# A nanobody against a bacterial PUA domain-containing protein

The starting design is a 124-residue nanobody that rests all three of its CDR loops on a bacterial PUA domain-containing protein.

Target: MPKKGLAARERWIAFGTKPKGRISVDDGAKEALLNGKSLLSVGITVLEGNFETGDIVSVIDRESSEFARGKAGLSSKQLDKVKGSRYDKEIIHRDNIVIL

Starting nanobody: QVQLVESGGGLVQPGGSLRLSCAASGFTFRLYVLGWFRQDPGKEREFVAALRIIRGITAYADSVKGRFTISRDNAKNTLYLQMNNPKPEDTAVYYCARLRRVIIMGEPAEYNYWGQGTQVTVSS

Predicted structure:
């Protein structure tokens, strides 16, 4: 059962479609996401799958557990160029992240 | 290595109080959901309470709501269960556990690390 109180948008992100990829993040990024912040490129460690801007992706912690899902703000090809480095835009905007 | 070590169990009289502790190590405590389960001999583990550490979000089984309180001390990496007004039905081995993923918070199969347990006996 999903968590109580999920809005329709959050429910669609979490359960409405199958994730097209997986974004692994470090502990700093996991903490930021759990505190309601956007996913930034610097916190990304591993990228898996082929996806486009707007696709739903899984967010994976350092123990390989999915803890969030989100709507990608970049394609997988764009993200591969910037992962782990500074980048001016968020990779997934906080409004498009669901903590599972 | 992830370790969860319970303590504070023992004999308590009905209407008294007891506080259980779970010392956590081997992981970044604040990034996880931890919970308490209990088990009678010959029965399945039963959900008691859970806490998402970073935000302090709690869930309780109906049978303990209003009597038990889950809490934590981030500085000590320790989870607590305050048991007020215990009843004979609360007699069990109490286990601390860490959630693997959030599908069903009260389901034991969703937890991948467990302590060894601490016995609580509520006298009749």
């Amino acid at each position: 059962m999903p968590k109580k109180g999920l809005a329709a948008r959050e429910r669609w992100i979490a359960f409405g479609t199958k994730p097209k990829g997986r974004i692994s993040v470090d502990d700093g990024a996991k903490e930021a996401l759990l505190n309601g912040k956007s996913l930034l490129s610097v916190g990304i460690t591993v990228l898996e799958g082929n996806f486009e801007t707007g696709d739903i992706v899984s967010v994976i912690d350092r123990e390989s557990s999915e803890f969030a899902r989100g709507k990608a703000g970049l394609s997988s090809k764009q993200l591969d160029k910037v992962k782990g480095s500074r980048y001016d835009k968020e990779i997934i905007h906080r409004d498009n992240i669901v903590i599972l | 290595q992830v370790q969860l070590v319970e303590s504070g169990g023992g004999l308590v009289q009905p209407g008294g109080s007891l506080r259980l502790s779970c010392a956590a190590s081997g992981f970044t405590f604040r990034l996880y959901v931890l919970g308490w389960f209990r088990q009678d001999p010959g029965k399945e583990r039963e959900f008691v309470a859970a806490l998402r550490i970073i935000r302090g979000i709690t869930a309780y089984a109906d049978s303990v709501k209003g009597r038990f309180t889950i809490s934590r001390d981030n500085a000590k990496n320790t989870l607590y269960l305050q048991m007020n007004n215990p009843k004979p039905e609360d007699t069990a081995v109490y286990y601390c556990a860490r959630l693997r993923r959030v599908i069903i918070m009260g389901e034991p199969a969703e937890y991948n690390y467990w302590g060894q347990g601490t016995q609580v006996t509520v006298s009749s």

Residues are numbered sequentially along each chain, without an antibody numbering scheme. The nanobody's CDR1 lies on a target helix: Thr28 hydrogen-bonds to the target's Asp27, Arg30 forms a salt bridge with its Glu31, and Leu31 lies against its Asp27, Lys30 and Glu31. Ile54 of CDR2 covers the helix further along. The binder's Tyr32 and Arg98 meet Glu63 in a target loop, while its Arg52 and Val102 reach Leu100, the target's last residue.

All structures and shifts in binding described here are computed, and none is measured. Each variant is compared with the baseline, the best design up to that point.

## R98Q + Y113R

These two CDR3 changes make predicted binding much weaker, with no reliable placement of the nanobody. Arg98 pairs with the target's Glu63 in the baseline, whereas Tyr113 has no lasting contact. Neutral glutamine cannot form that salt bridge, a plausible cause, though the changes are not separated.

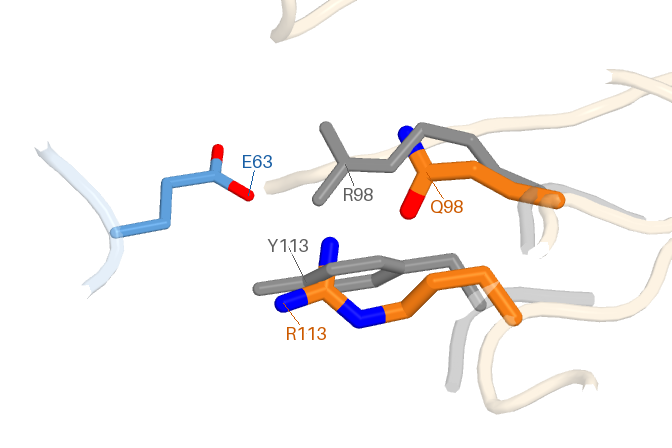
R98Q + Y113R with the target's Glu63, showing old side chains in gray, new ones in orange and target residues in blue. Only one of the repeated predictions is pictured each time, with dashes for its possible hydrogen bonds; the text goes by what most predictions agree on, which may be fewer bonds.

## I104N

Predicted binding is stronger with I104N in CDR3, and this variant becomes the baseline. Ile104 only grazes the target's Met1, and the polar asparagine holds no consistent contact. The nanobody shifts on the target, but the contacts do not explain the gain.

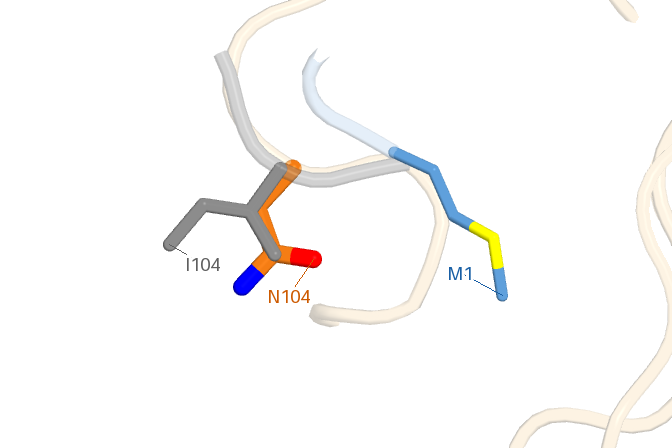
I104N beside the target's Met1.

## R55G + I57R

This CDR2 pair leaves predicted binding far weaker and the binding mode uncertain. Arg55 donates a hydrogen bond to the backbone of the target's Leu34, which glycine has no side chain to replace. Ile57 makes no regular contact, but an arginine there could also contribute to the loss.

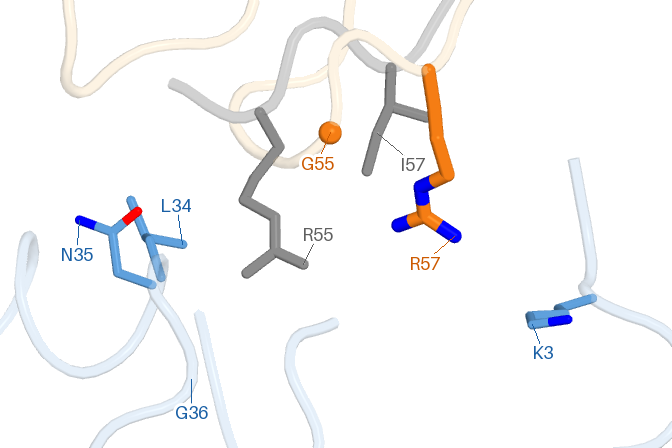
R55G + I57R laid onto the baseline pose, with the target's Lys3, Leu34, Asn35 and Gly36.

## I54S + R55L

With I54S + R55L in CDR2, predicted binding is much weaker and no trustworthy pose emerges. Ile54 covers the target's Glu31, Leu34 and Asn35, and serine offers little nonpolar surface in its place. Leucine, like glycine, cannot supply Arg55's hydrogen bond. Either loss may matter.

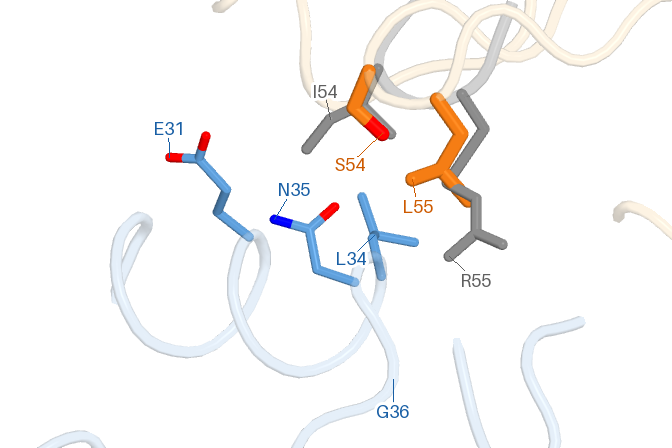
I54S + R55L with the target's Glu31, Leu34, Asn35 and Gly36.

## R30N + Y32W

Predicted binding weakens with these CDR1 changes. Asn30 hydrogen-bonds to the target's Glu31 but lacks arginine's salt bridge and packing. Trp32 still lies against the target's Glu63, without the hydrogen bond that tyrosine makes. Both acidic residues thus get a poorer polar partner, which probably accounts for the decline.

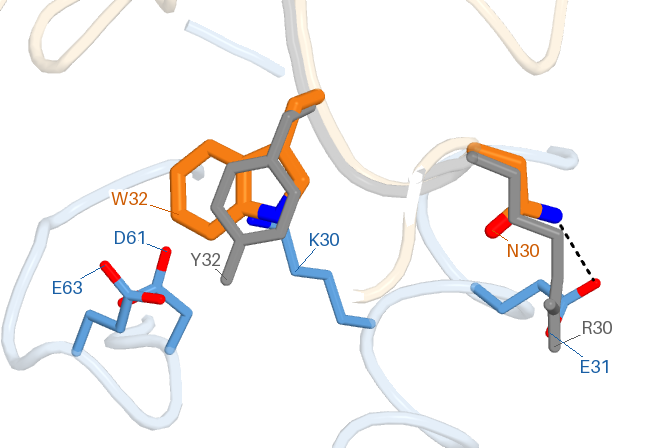
R30N + Y32W with the target's Lys30, Glu31, Asp61 and Glu63.

## L31A + Y32D

This CDR1 variant has far weaker predicted binding and cannot be placed with confidence. Alanine removes most of the side chain that Leu31 sets against the target helix. Aspartate replaces Tyr32, a hydrogen-bond donor to the target's Glu63, with a charge likely to repel it.

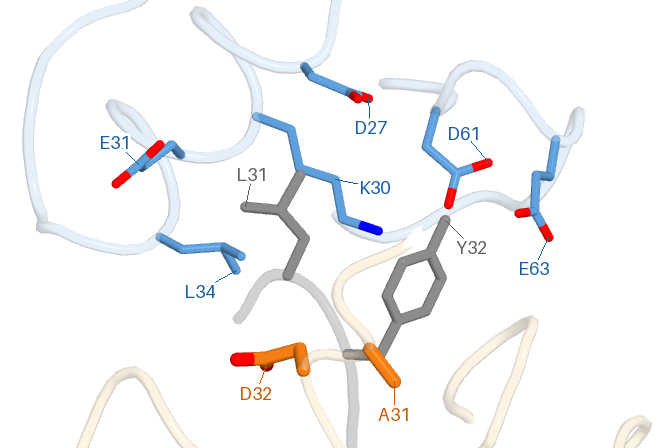
L31A + Y32D laid onto the baseline pose, with the target's Asp27, Lys30, Glu31, Leu34, Asp61 and Glu63.

## I54L

Predicted binding is about the same with I54L in CDR2, so the baseline keeps isoleucine. Leucine retains contact with the target's Glu31 and Leu34 and loses Asn35. The two side chains are equal in size and similarly nonpolar, and this patch seems to accept either.

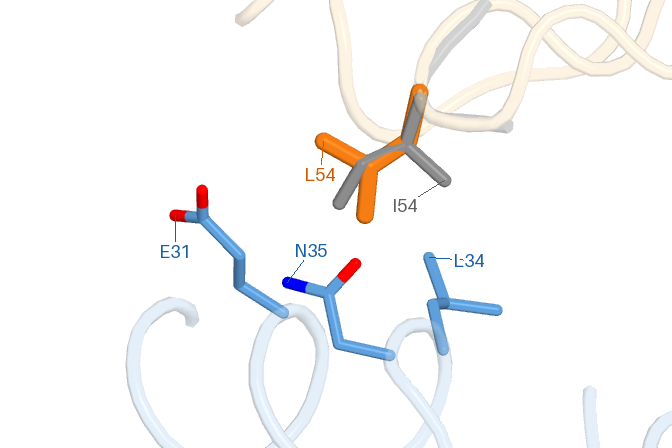
I54L with the target's Glu31, Leu34 and Asn35.

## R30Y + Y32S

Here predicted binding becomes much weaker, and the pose is in doubt. Tyrosine at CDR1 position 30 has no charge to pair with the target's Glu31. Serine at 32 keeps a hydroxyl but is probably too short to reach the target's Glu63 as Tyr32 does.

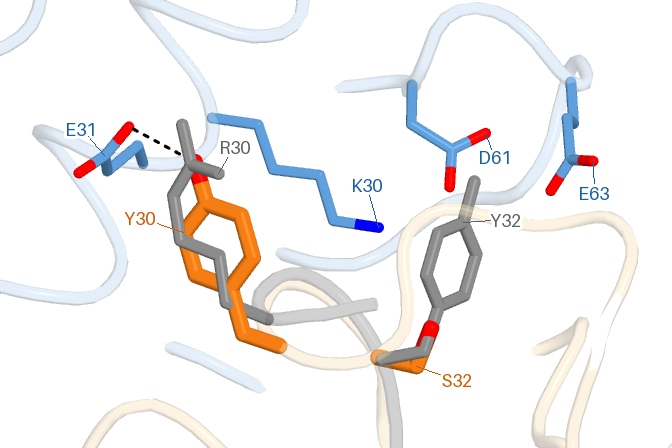
R30Y + Y32S with the target's Lys30, Glu31, Asp61 and Glu63.

## R52N + I103R

Changing CDR2 and CDR3 together gives stronger predicted binding and a new baseline. Asn52 gives up arginine's hydrogen bond to the backbone of the target's Leu100. Where Ile103 has no lasting contact, Arg103 lies against the target's Leu6 and Leu100 and hydrogen-bonds to its Ile99 backbone. Arginine can do both because its polar tip sits on a long hydrocarbon stem.

The pose also moves. The binder's Arg101 gains a salt bridge and a backbone hydrogen bond with the target's Glu66, and Leu31 reaches the target's Leu34. Leu31 loses its backbone hydrogen bond to the target's Lys30, and Tyr32 and Val102 lose packing. The gain belongs to the pair of changes.

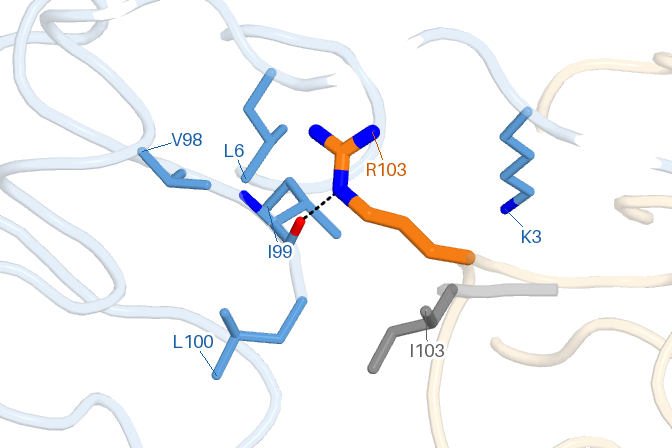
I103R, with the old binder laid onto the new pose, beside the target's Lys3, Leu6, Val98, Ile99 and Leu100.

## L31M

L31M alone makes predicted binding far weaker, leaving no dependable pose. In the baseline, this CDR1 leucine nestles among the target's Asp27, Lys30, Glu31 and Leu34. Methionine is also nonpolar, but longer and unbranched, which suggests that the site selects for shape.

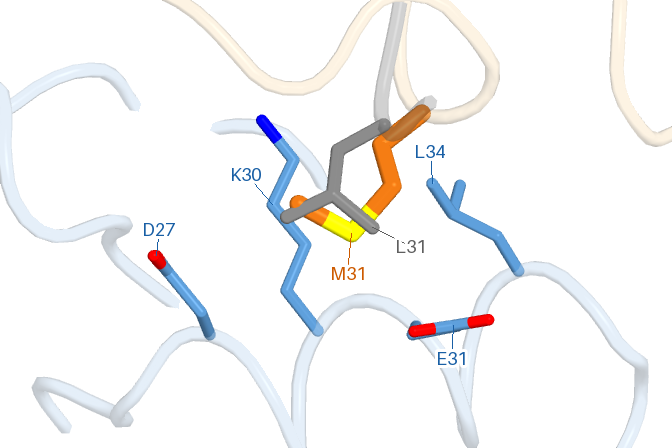
L31M with the target's Asp27, Lys30, Glu31 and Leu34.

## L31R + G106H

Predicted binding is much weaker for this pair, and the nanobody's position is uncertain. Arginine might complement the target's Asp27 and Glu31, but it also brings a long, like-charged side chain toward the target's Lys30 and sacrifices leucine's fit. Gly106 in CDR3 has no regular contact, and histidine's share is unknown.

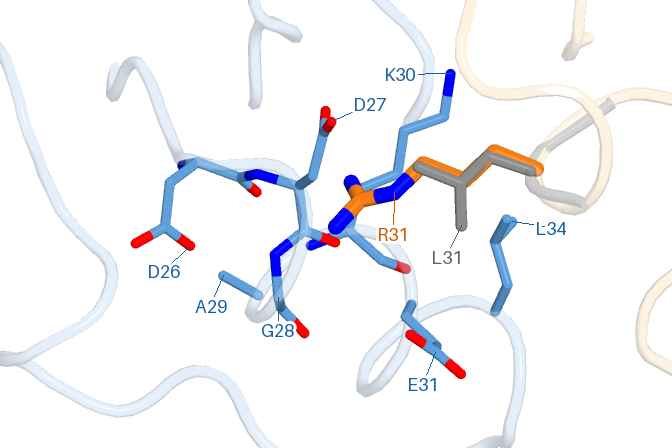
L31R laid onto the baseline pose, with target residues Asp26 through Glu31 and Leu34.

## I54L + G106I

Together these changes strengthen predicted binding, and both enter the baseline. Leu54 covers the target's Glu31, Leu34 and Asn35 just as isoleucine does, while the binder's Leu31 loses touch with Leu34. Ile106 makes no lasting contact. Since I54L alone made little difference earlier, Ile106 may help by restricting CDR3's flexibility, though the contacts cannot show this.

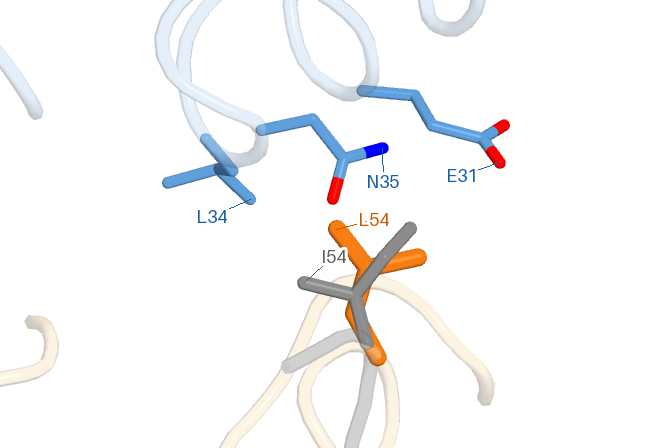
I54L with the target's Glu31, Leu34 and Asn35.

## R103P

Proline at CDR3 position 103 gives weaker predicted binding. It still touches the target's Leu100 but loses arginine's contact with Met1 and hydrogen bond to the Ile99 backbone. The binder's Arg101 also comes away from Leu100. Short and unable to donate a hydrogen bond, proline appears poorly suited to the target's chain ends.

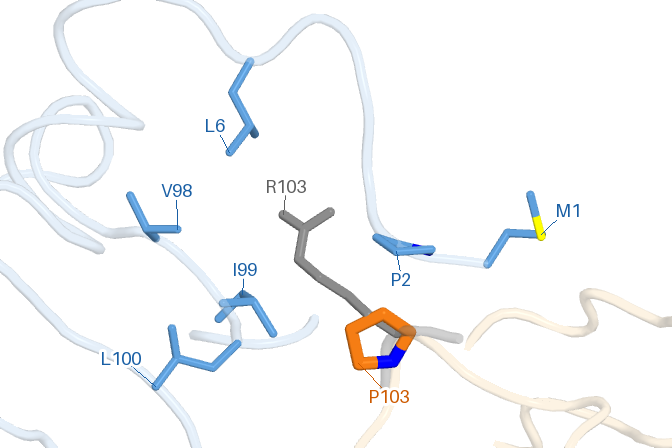
R103P with the target's Met1, Pro2, Leu6, Val98, Ile99 and Leu100.

## N104I + Y113K

Predicted binding grows stronger with this CDR3 pair, which is carried forward. The restored Ile104 rests against the target's Met1, which asparagine only brushes; neither tyrosine nor lysine at 113 holds a contact. Val102 gains the target's Leu34, Arg103 trades its hydrogen bond to Ile99 for packing, and Arg101 approaches the target's like-charged Arg69. Because removing Ile104 helped earlier, either its value depends on the surrounding residues or Lys113 helps indirectly.

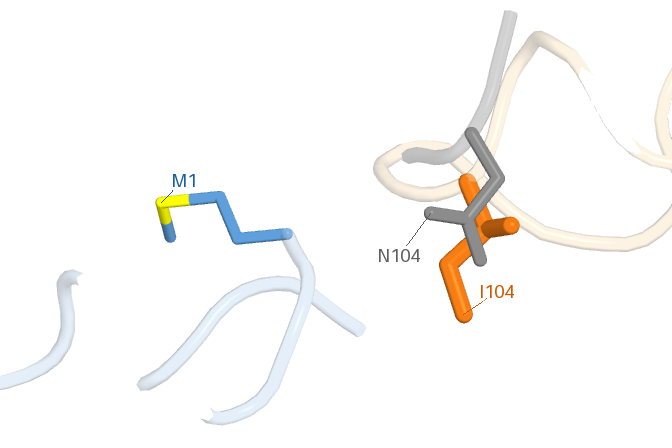
N104I beside the target's Met1.

## L54Y + V102I

Enlarging these CDR2 and CDR3 residues makes predicted binding much weaker. Tyr54 keeps the target's Leu34 but loses Glu31 and Asn35. Ile102 keeps the target's Ile99 and a backbone hydrogen bond with Leu100, but loses Leu34. The binder's Arg101 also parts from Glu66, Arg69 and Leu100. Extra bulk around the target's Leu34 may be pushing the loops out of place.

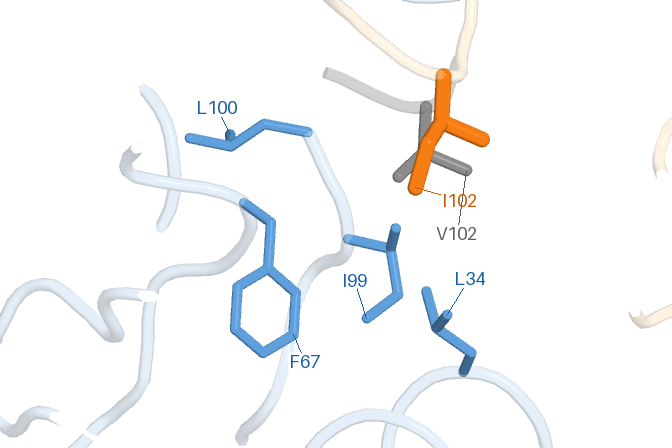
V102I with the target's Leu34, Phe67, Ile99 and Leu100.

## L54I

Returning to isoleucine leaves predicted binding essentially unchanged, and Leu54 stays. Ile54 contacts the target's Glu31 and Leu34 but not Asn35, so that last contact seems to count for little.

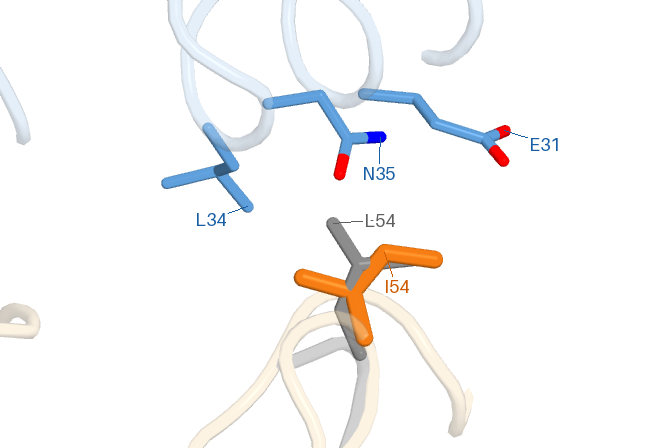
L54I with the target's Glu31, Leu34 and Asn35.

## Y32N + R103G

Predicted binding is far weaker with these CDR1 and CDR3 changes, and no credible pose is found. Asparagine may fall short of the target's Glu63, which Tyr32 hydrogen-bonds. Glycine removes the side chain spanning the target's Met1, Leu6, Ile99 and Leu100, and may loosen the backbone hydrogen bond to Leu100.

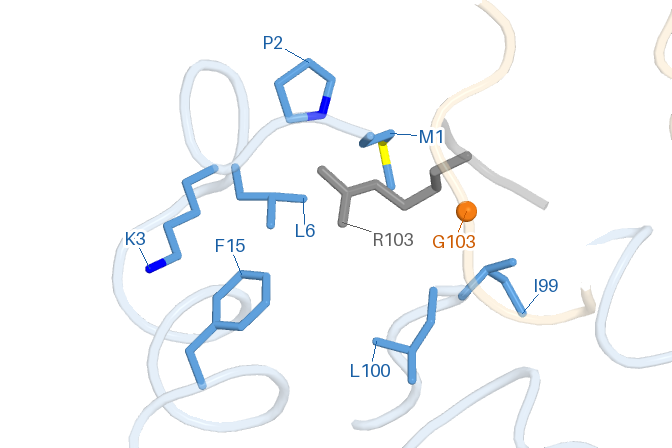
R103G laid onto the baseline pose, with the target's Met1, Pro2, Lys3, Leu6, Phe15, Ile99 and Leu100.

## The final design and what the target wants

The best design carries R52N + I54L + I103R + G106I + Y113K. Its predicted binding is far stronger than the starting design's, and its interface is modelled with confidence.

Final nanobody: QVQLVESGGGLVQPGGSLRLSCAASGFTFRLYVLGWFRQDPGKEREFVAALNILRGITAYADSVKGRFTISRDNAKNTLYLQMNNPKPEDTAVYYCARLRRVRIMIEPAEYNKWGQGTQVTVSS

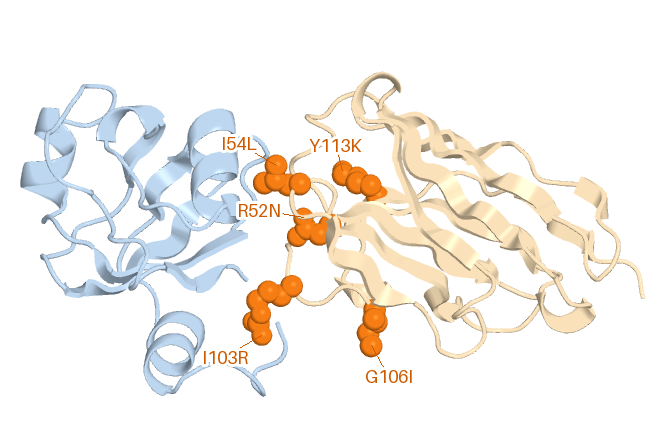
The final complex, with the target in pale blue, the binder in pale orange and side chains that differ from the start as orange spheres.

The predictions favor compact, branched nonpolar side chains on the target helix: leucine at binder position 31, and leucine or isoleucine at 54. They also favor polar partners for the target's acidic residues, with Thr28 at Asp27, Arg30 at Glu31, Tyr32 and Arg98 at Glu63, and Arg101 at Glu66. At the target's chain ends, Val102 and Arg103 combine nonpolar packing with backbone hydrogen bonds to Leu100, and Ile104 covers Met1.

The predictions argue against replacing Leu31, even with methionine, and against shortening Arg103. Evidence from paired changes, which is less certain, also disfavors removing the charge at 30, 55 or 98, replacing Tyr32, putting serine or tyrosine at 54, and enlarging Val102.